# Side-chain swaps in a minibinder against a DUF6250 protein

The starting design was a 63-residue minibinder with two helices joined by a long loop. Its target was a DUF6250 domain-containing protein from Bacteroidota.

Target sequence: MVTEAKEWMSDKSGLSAELFNTYWTVEAQENTVEHLNDTIEIVAKKGFTLWRNEKLEGDIEISFSACVMFENPDRDRLSDLNCFWMAYDPLFPDNIFERAGWRNGVFGRYYSLNMYYLGYGGNSNTTTRFRRYDGDYMKFESGKVRPDIITEYTDAEHLLKPNHWYNITIRCINGHVEYIIDGRKIVDYTDVRPYKSGWFGFRTTEARVRFTGFTSHRL

Starting binder: MRPTDEELREIIEALKRAIANADPNYDSEEYGQSEDAPLPLEGFSKADLEYLLGVAERVLRSR

Backbone model:
Amino acid sequence: MVTEAKEWMSDKSGLSAELFNTYWTVEAQENTVEHLNDTIEIVAKKGFTLWRNEKLEGDIEISFSACVMFENPDRDRLSDLNCFWMAYDPLFPDNIFERAGWRNGVFGRYYSLNMYYLGYGGNSNTTTRFRRYDGDYMKFESGKVRPDIITEYTDAEHLLKPNHWYNITIRCINGHVEYIIDGRKIVDYTDVRPYKSGWFGFRTTEARVRFTGFTSHRL
Amino acid sequence: MRPTDEELREIIEALKRAIANADPNYDSEEYGQSEDAPLPLEGFSKADLEYLLGVAERVLRSR
Repeated sequence: MVTEAKEWMSDKSGLSAELFNTYWTVEAQENTVEHLNDTIEIVAKKGFTLWRNEKLEGDIEISFSACVMFENPDRDRLSDLNCFWMAYDPLFPDNIFERAGWRNGVFGRYYSLNMYYLGYGGNSNTTTRFRRYDGDYMKFESGKVRPDIITEYTDAEHLLKPNHWYNITIRCINGHVEYIIDGRKIVDYTDVRPYKSGWFGFRTTEARVRFTGFTSHRL
Repeated sequence: MRPTDEELREIIEALKRAIANADPNYDSEEYGQSEDAPLPLEGFSKADLEYLLGVAERVLRSR
């Protein structure tokens, strides 16, 4: 009874006001985070990255739901339902937060990380892009640091619907990387040099976004 | 995977070259907020490159 009641009442995502700073780290310059029970509403004036504090290991599944709000055209921008996963700092592989203060939401600084990236509805909802970041090697090879686009969509079916709750699942299983949004697999990528441990990050830029329902587990 | 000492030395020399060629007018906090923001050739501001050089040098010294 006590164990069941405790589990029933627990915020598994850690997004409530009481648990947020225990389970999440914000990297941003200008933002607010409002707690609506176990859902957060982010208002980001610039780049905003939200890291789950737990490092993921091995074969994993990540799930969450998010909604890009577009109710007030004077203040809302339909753009940037983005995430990073299996992210780590190659100079500090056991602590991605070592350089958190420097990254501070500035998108280009995230090129210094090794990770997978999905930007859904980026560039004012004109592109959806999957990239693999190789922070150290990409920075210095031929002077190019911006990671290449592996997959790009520009059609309306792969762009943001305003005020719509997306359900997203990410899987990494022995180098096979999947991103599934509302039951549609839009990334199905085999990585010959897979990232096998790292952190999850949610990201947006100049937008108002709601985020909820985060879970992760080892498969 | 952490770079080897030799890889760190190569990274340090590449950063020095990038700093020498960096656009002094690029400010990543002003222009580096979105995926399609304009970037200089190396993708970081001069200040960012100087920060990264300092970090790489400290990591190498600590080994």

The loop lay across a polar, arginine-rich part of the target, while the second helix rested on target Phe92, Arg99 and Trp102. All structures and binding changes here were computed, and none was checked by measurement. Each step altered the template, meaning the best design so far.

## Step 1: E29M and Y51L

Binder Glu29 hydrogen-bonded to target Gln29 and formed a salt bridge with Arg109; binder Tyr51 lay against target Arg99 and Trp102. The pair ranked far worse and gave no reliable pose. Removing a charge and an aromatic ring together may have cost too much.

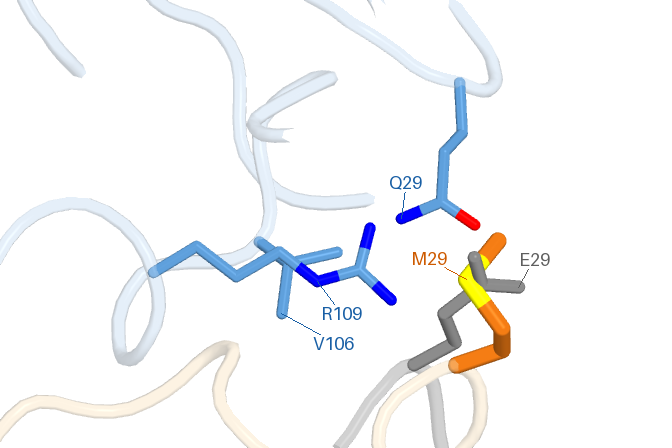
E29M beside target Gln29 and Arg109, with the old side chain gray, the new one orange and target residues blue. Here and below, any dashes link polar atoms that lie close in one sampled model; the text goes by what most predictions agree on, which may be fewer bonds.

## Step 2: E30K and A56V

Binder Glu30 had no consistent contact, and Ala56 only grazed target Leu91. Predicted binding improved, and both swaps entered the template. Val56 packed against Leu91, while binder Leu52 gained target Tyr137. Added nonpolar bulk probably helped, though Lys30, which had no lasting contact either, may have contributed.

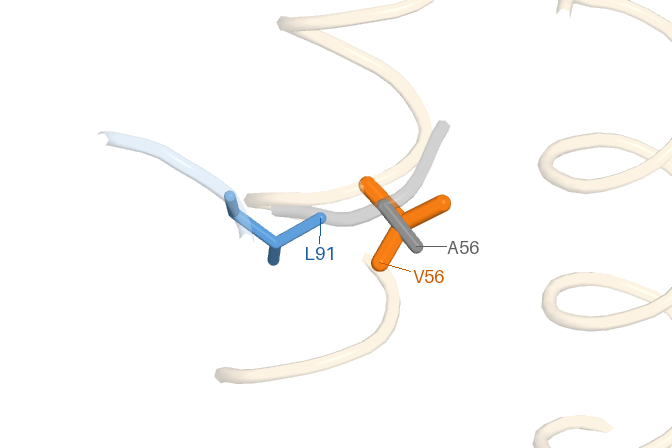
A56V beside target Leu91.

## Step 3: L8E and F44M

Binder Leu8 brushed target Leu91, and Phe44 packed against target Phe140 and Val145. The result was a predicted loss. Glu8 found no partner and Met44 kept only Phe140, suggesting that a flexible chain filled this site less well than a ring.

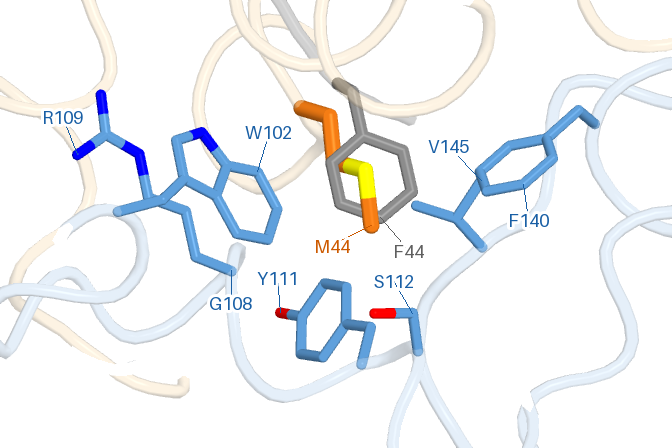
F44M among target Tyr111, Phe140 and Val145.

## Step 4: Y51E and L52M

Binder Tyr51 touched target Arg99 and Trp102, and Leu52 touched target Trp102, Tyr137 and Phe140. Predicted binding was essentially unchanged, so the template stayed. Both new residues still met Trp102, and Met52 kept Phe140. The ring at 51 was therefore dispensable here, perhaps because glutamate suited the nearby arginine.

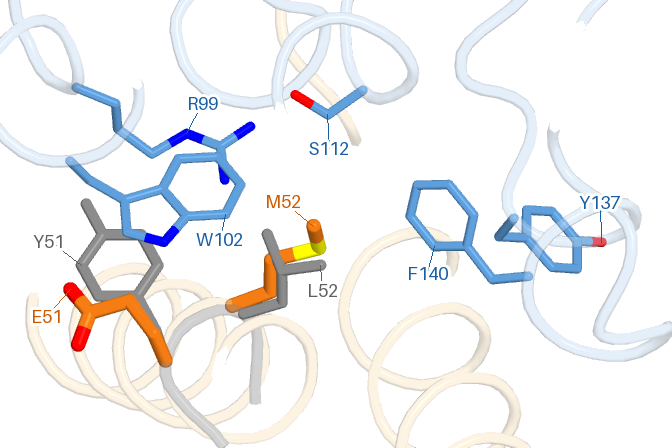
Y51E and L52M near target Arg99, Trp102, Tyr137 and Phe140.

## Step 5: L39W and D48V

Binder Leu39 rested on target Tyr111 and Arg146. Binder Asp48 hydrogen-bonded to target Trp102 and paired with Arg109. This variant was predicted to bind far worse and could not be placed with confidence. Valine cannot make either polar bond, and tryptophan may have crowded the loop.

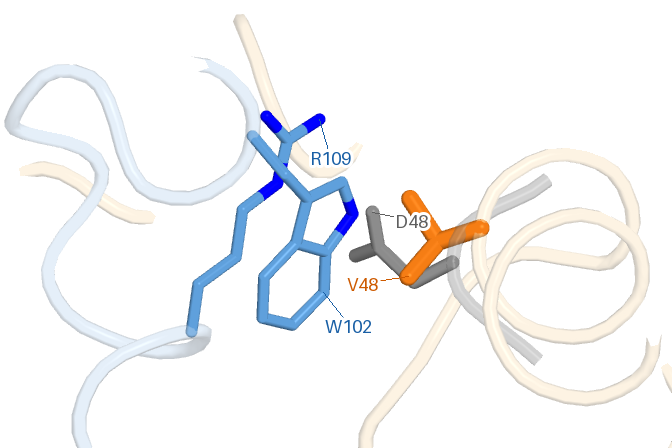
D48V beside target Trp102 and Arg109.

## Step 6: D36E and V55I

Binder Asp36 bonded to target Asn123 and Arg129, while Val55 touched target Phe92 and Arg99. The ranking hardly moved, and neither swap was kept. Ile55 held the same partners. The longer Glu36 exchanged Arg129 for target Arg77 and reached Ser124, apparently an even trade.

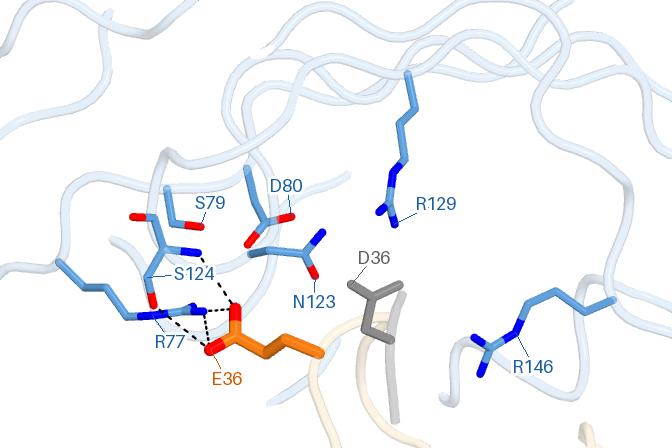
D36E near target Arg77, Asn123, Ser124 and Arg129.

## Step 7: Q33N and E35K

Binder Gln33 contacted target Gln29, Lys46 and Gly47. Binder Glu35 formed salt bridges with target Arg129 and Arg131 and a hydrogen bond with Tyr117. There was no clear predicted gain or loss. Asn33 bonded to Gly47 and target Arg203; Lys35 kept Tyr117 but lost both bridges. The contacts do not explain why this charge reversal was tolerated.

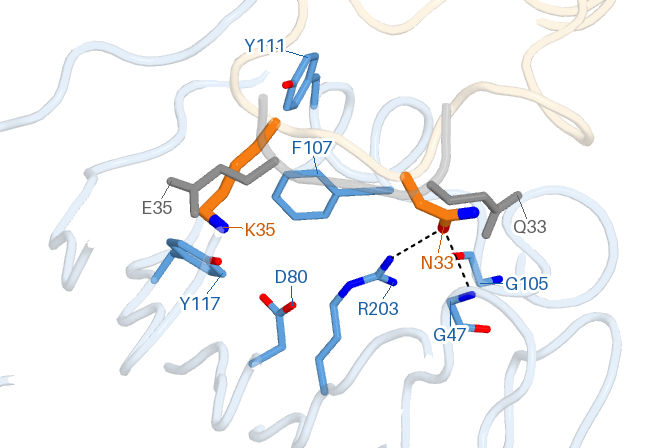
Q33N and E35K near target Gly47, Phe107, Tyr117 and Arg203.

## Step 8: E29D and Y51K

Binder Glu29 paired with target Arg109, and Tyr51 leaned on target Arg99 and Trp102. A large predicted loss followed. Asp29 preserved the salt bridge, while Lys51 retained only Trp102. Since glutamate had been tolerated at 51, positive charge near Arg99 was a plausible cause, although the shorter Asp29 could not be excluded.

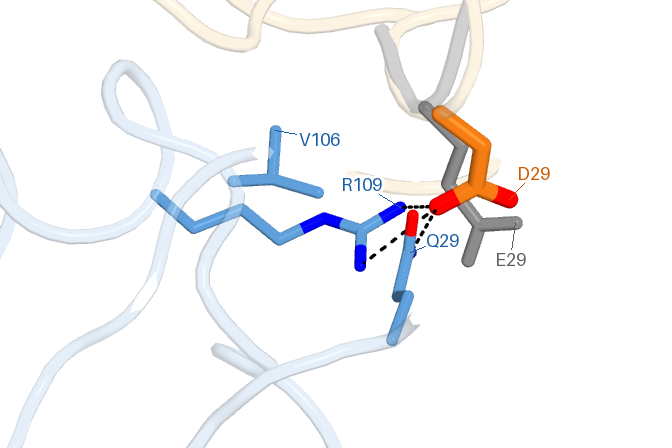
E29D beside target Gln29 and Arg109.

## Step 9: E10A and D36G

Binder Glu10 touched target Met138, and Asp36 engaged target Asn123 and Arg129. The variant ranked level with the template, which was retained. Ala10 still reached Met138, and Gly36 bonded to Asn123 through its backbone. Neither acidic group seemed essential.

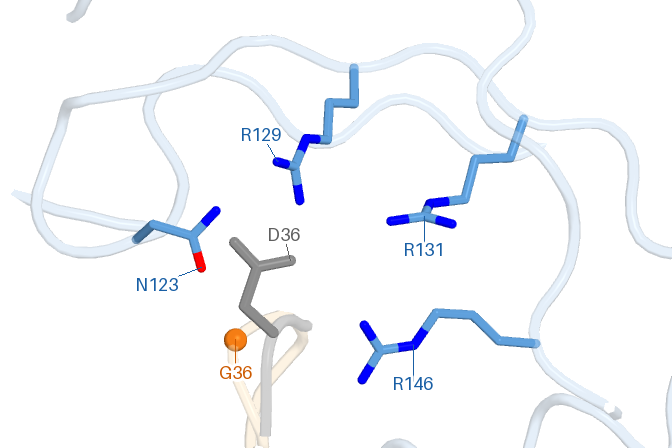
D36G near target Asn123 and Arg129.

## Step 10: F44D and Y51L

Binder Phe44 sat against target Phe140 and Val145, and Tyr51 against target Arg99 and Trp102. Predicted binding was sharply reduced, with no dependable pose. A carboxylate would suit the nonpolar site at 44 poorly, but Leu51 had also featured in the large loss of step 1, so either swap could have been responsible.

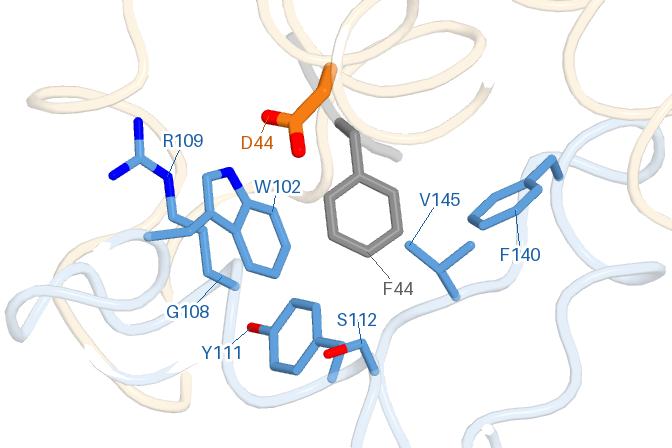
F44D, laid onto the earlier design's pose, near target Tyr111, Phe140 and Val145.

## Step 11: D48E and L52P

In the binder's second helix, Asp48 bonded to target Trp102 and Arg109, and Leu52 contacted target Trp102, Tyr137 and Phe140. These swaps ranked far worse, leaving the pose uncertain. Proline lacks a backbone amide hydrogen and probably disrupted the helix, obscuring any effect of the longer acid at 48.

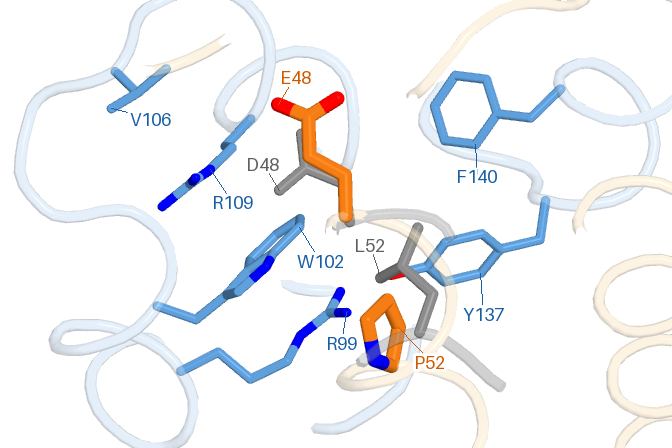
D48E and L52P near target Trp102, Arg109, Tyr137 and Phe140.

## Step 12: E29Q and E42F

Binder Glu29 held its salt bridge to target Arg109, while Glu42 skimmed target Phe140 and Val145. Predicted binding stayed about the same, and the pair was set aside. Gln29 lost the bridge, but binder Ser28 bonded to Arg109 and Phe42 packed on target Phe140 and Glu141, possibly compensating.

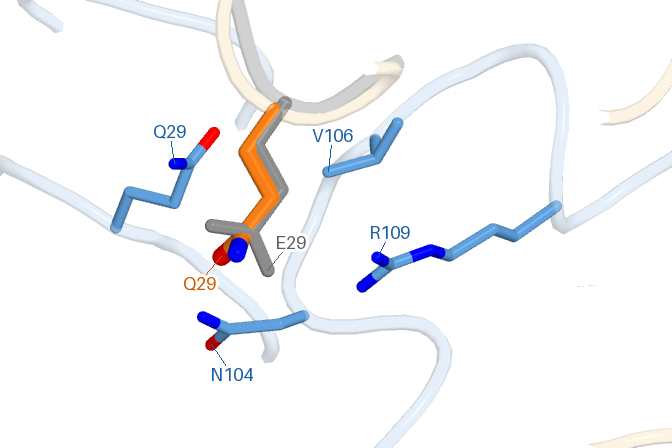
E29Q beside target Gln29 and Arg109.

## Step 13: L41P and E42T

Binder Leu41 lay just within reach of target Gly143, and Glu42 of target Phe140 and Val145. The swaps were predicted to strengthen binding, and both joined the template. Pro41 and Thr42 made only glancing contacts, but binder Ser28 bonded to target Arg109, and binder Glu35 packed against target Arg129. Proline and a branched threonine may have favored a better-fitting loop shape; neither was tested alone.

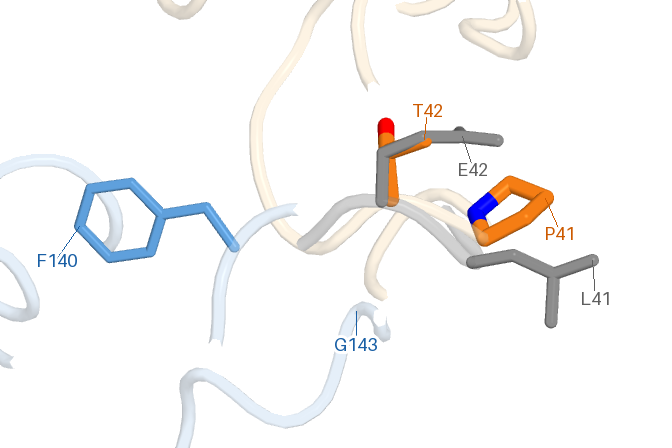
L41P and E42T near target Phe140 and Gly143.

## Step 14: R2F and S34W

Binder Arg2 rested on target Pro93, and Ser34 lightly touched target Phe107 and Asn123. The new template and this variant ranked alike, so nothing was carried forward. Phe2 added target Leu91 and Trp34 bonded to target Glu206, but binder Glu35 lost its packing on target Arg129, perhaps offsetting the additions.

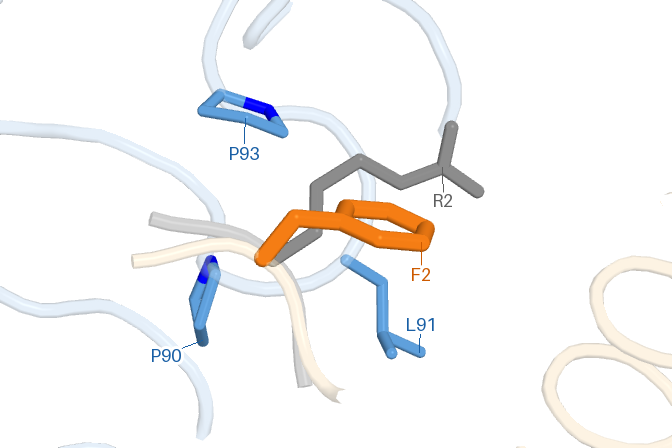
R2F beside target Leu91 and Pro93.

## Step 15: R17I and V59I

Binder Arg17 formed a salt bridge with target Glu141, and Val59 touched target Phe92. No real change in binding was predicted, and the template stood. Ile17 lost contact, while Ile59 extended to target Leu91. Extra packing may have balanced the missing bridge.

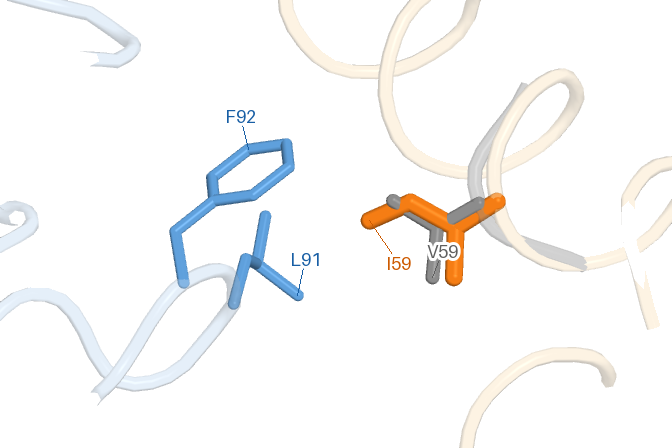
V59I beside target Leu91 and Phe92.

## Step 16: L39R and V55L

Binder Leu39 packed against target Tyr111 and Arg146, and Val55 against target Phe92 and Arg99. This pair was predicted to weaken binding. Leu55 kept its partners and added target Leu91, whereas Arg39 gave up its packing and sat close to Arg146. Repulsion between the arginines was the likelier cause.

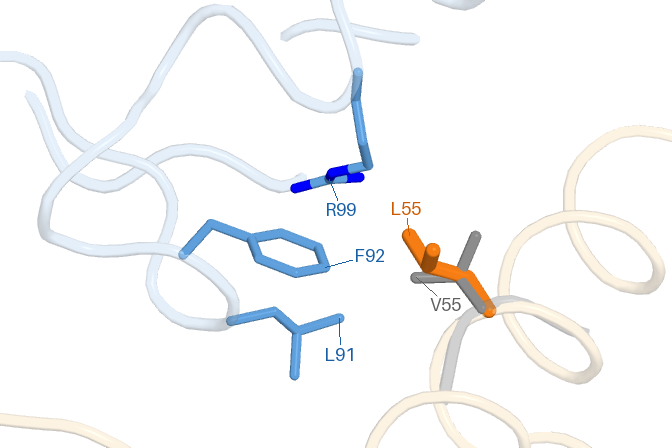
V55L near target Leu91, Phe92 and Arg99.

## The final design

The best design came from step 13 and carried E30K, L41P, E42T and A56V. It ranked far better than the start, with a confidently predicted interface in which binder Val56 now rested on target Tyr137.

Final binder: MRPTDEELREIIEALKRAIANADPNYDSEKYGQSEDAPLPPTGFSKADLEYLLGVVERVLRSR

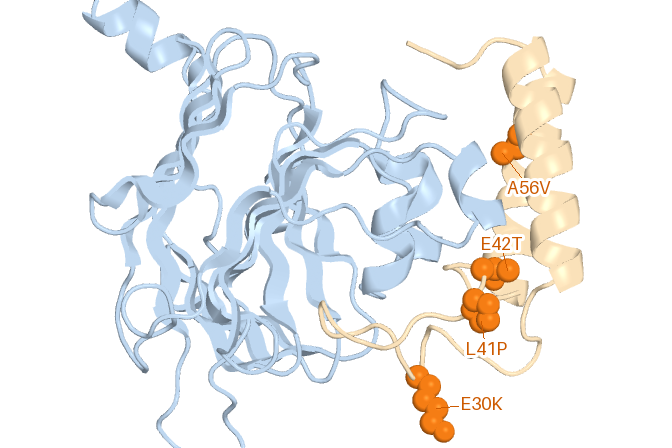
The final complex, with the target pale blue, the binder pale orange and side chains that differ from the start as orange spheres.

## What this target wants

The predictions favor nonpolar side chains against the target's aromatic surface: binder Phe44 on Tyr111, Phe140 and Val145; leucine or methionine at 52 by Trp102 and Phe140; and small branched residues at 55, 56 and 59 near Phe92 and Tyr137. They also favor binder Leu39 against target Arg146, and Asp48 bonded to target Trp102 and Arg109. Every variant altering 39, 44 or 48 ranked worse, though always with a second swap present.

In the binder loop, the predictions favor Pro41 with Thr42. Glutamate or glutamine served at 29, and tyrosine or glutamate at helix position 51. Positions 33, 35 and 36 tolerated change despite their polar bonds, so a modelled salt bridge did not always mark an essential residue.

The predictions argue against positive charge at binder positions 39 and 51 beside target arginines, leucine at 51, an acid at 44, and proline within the second helix.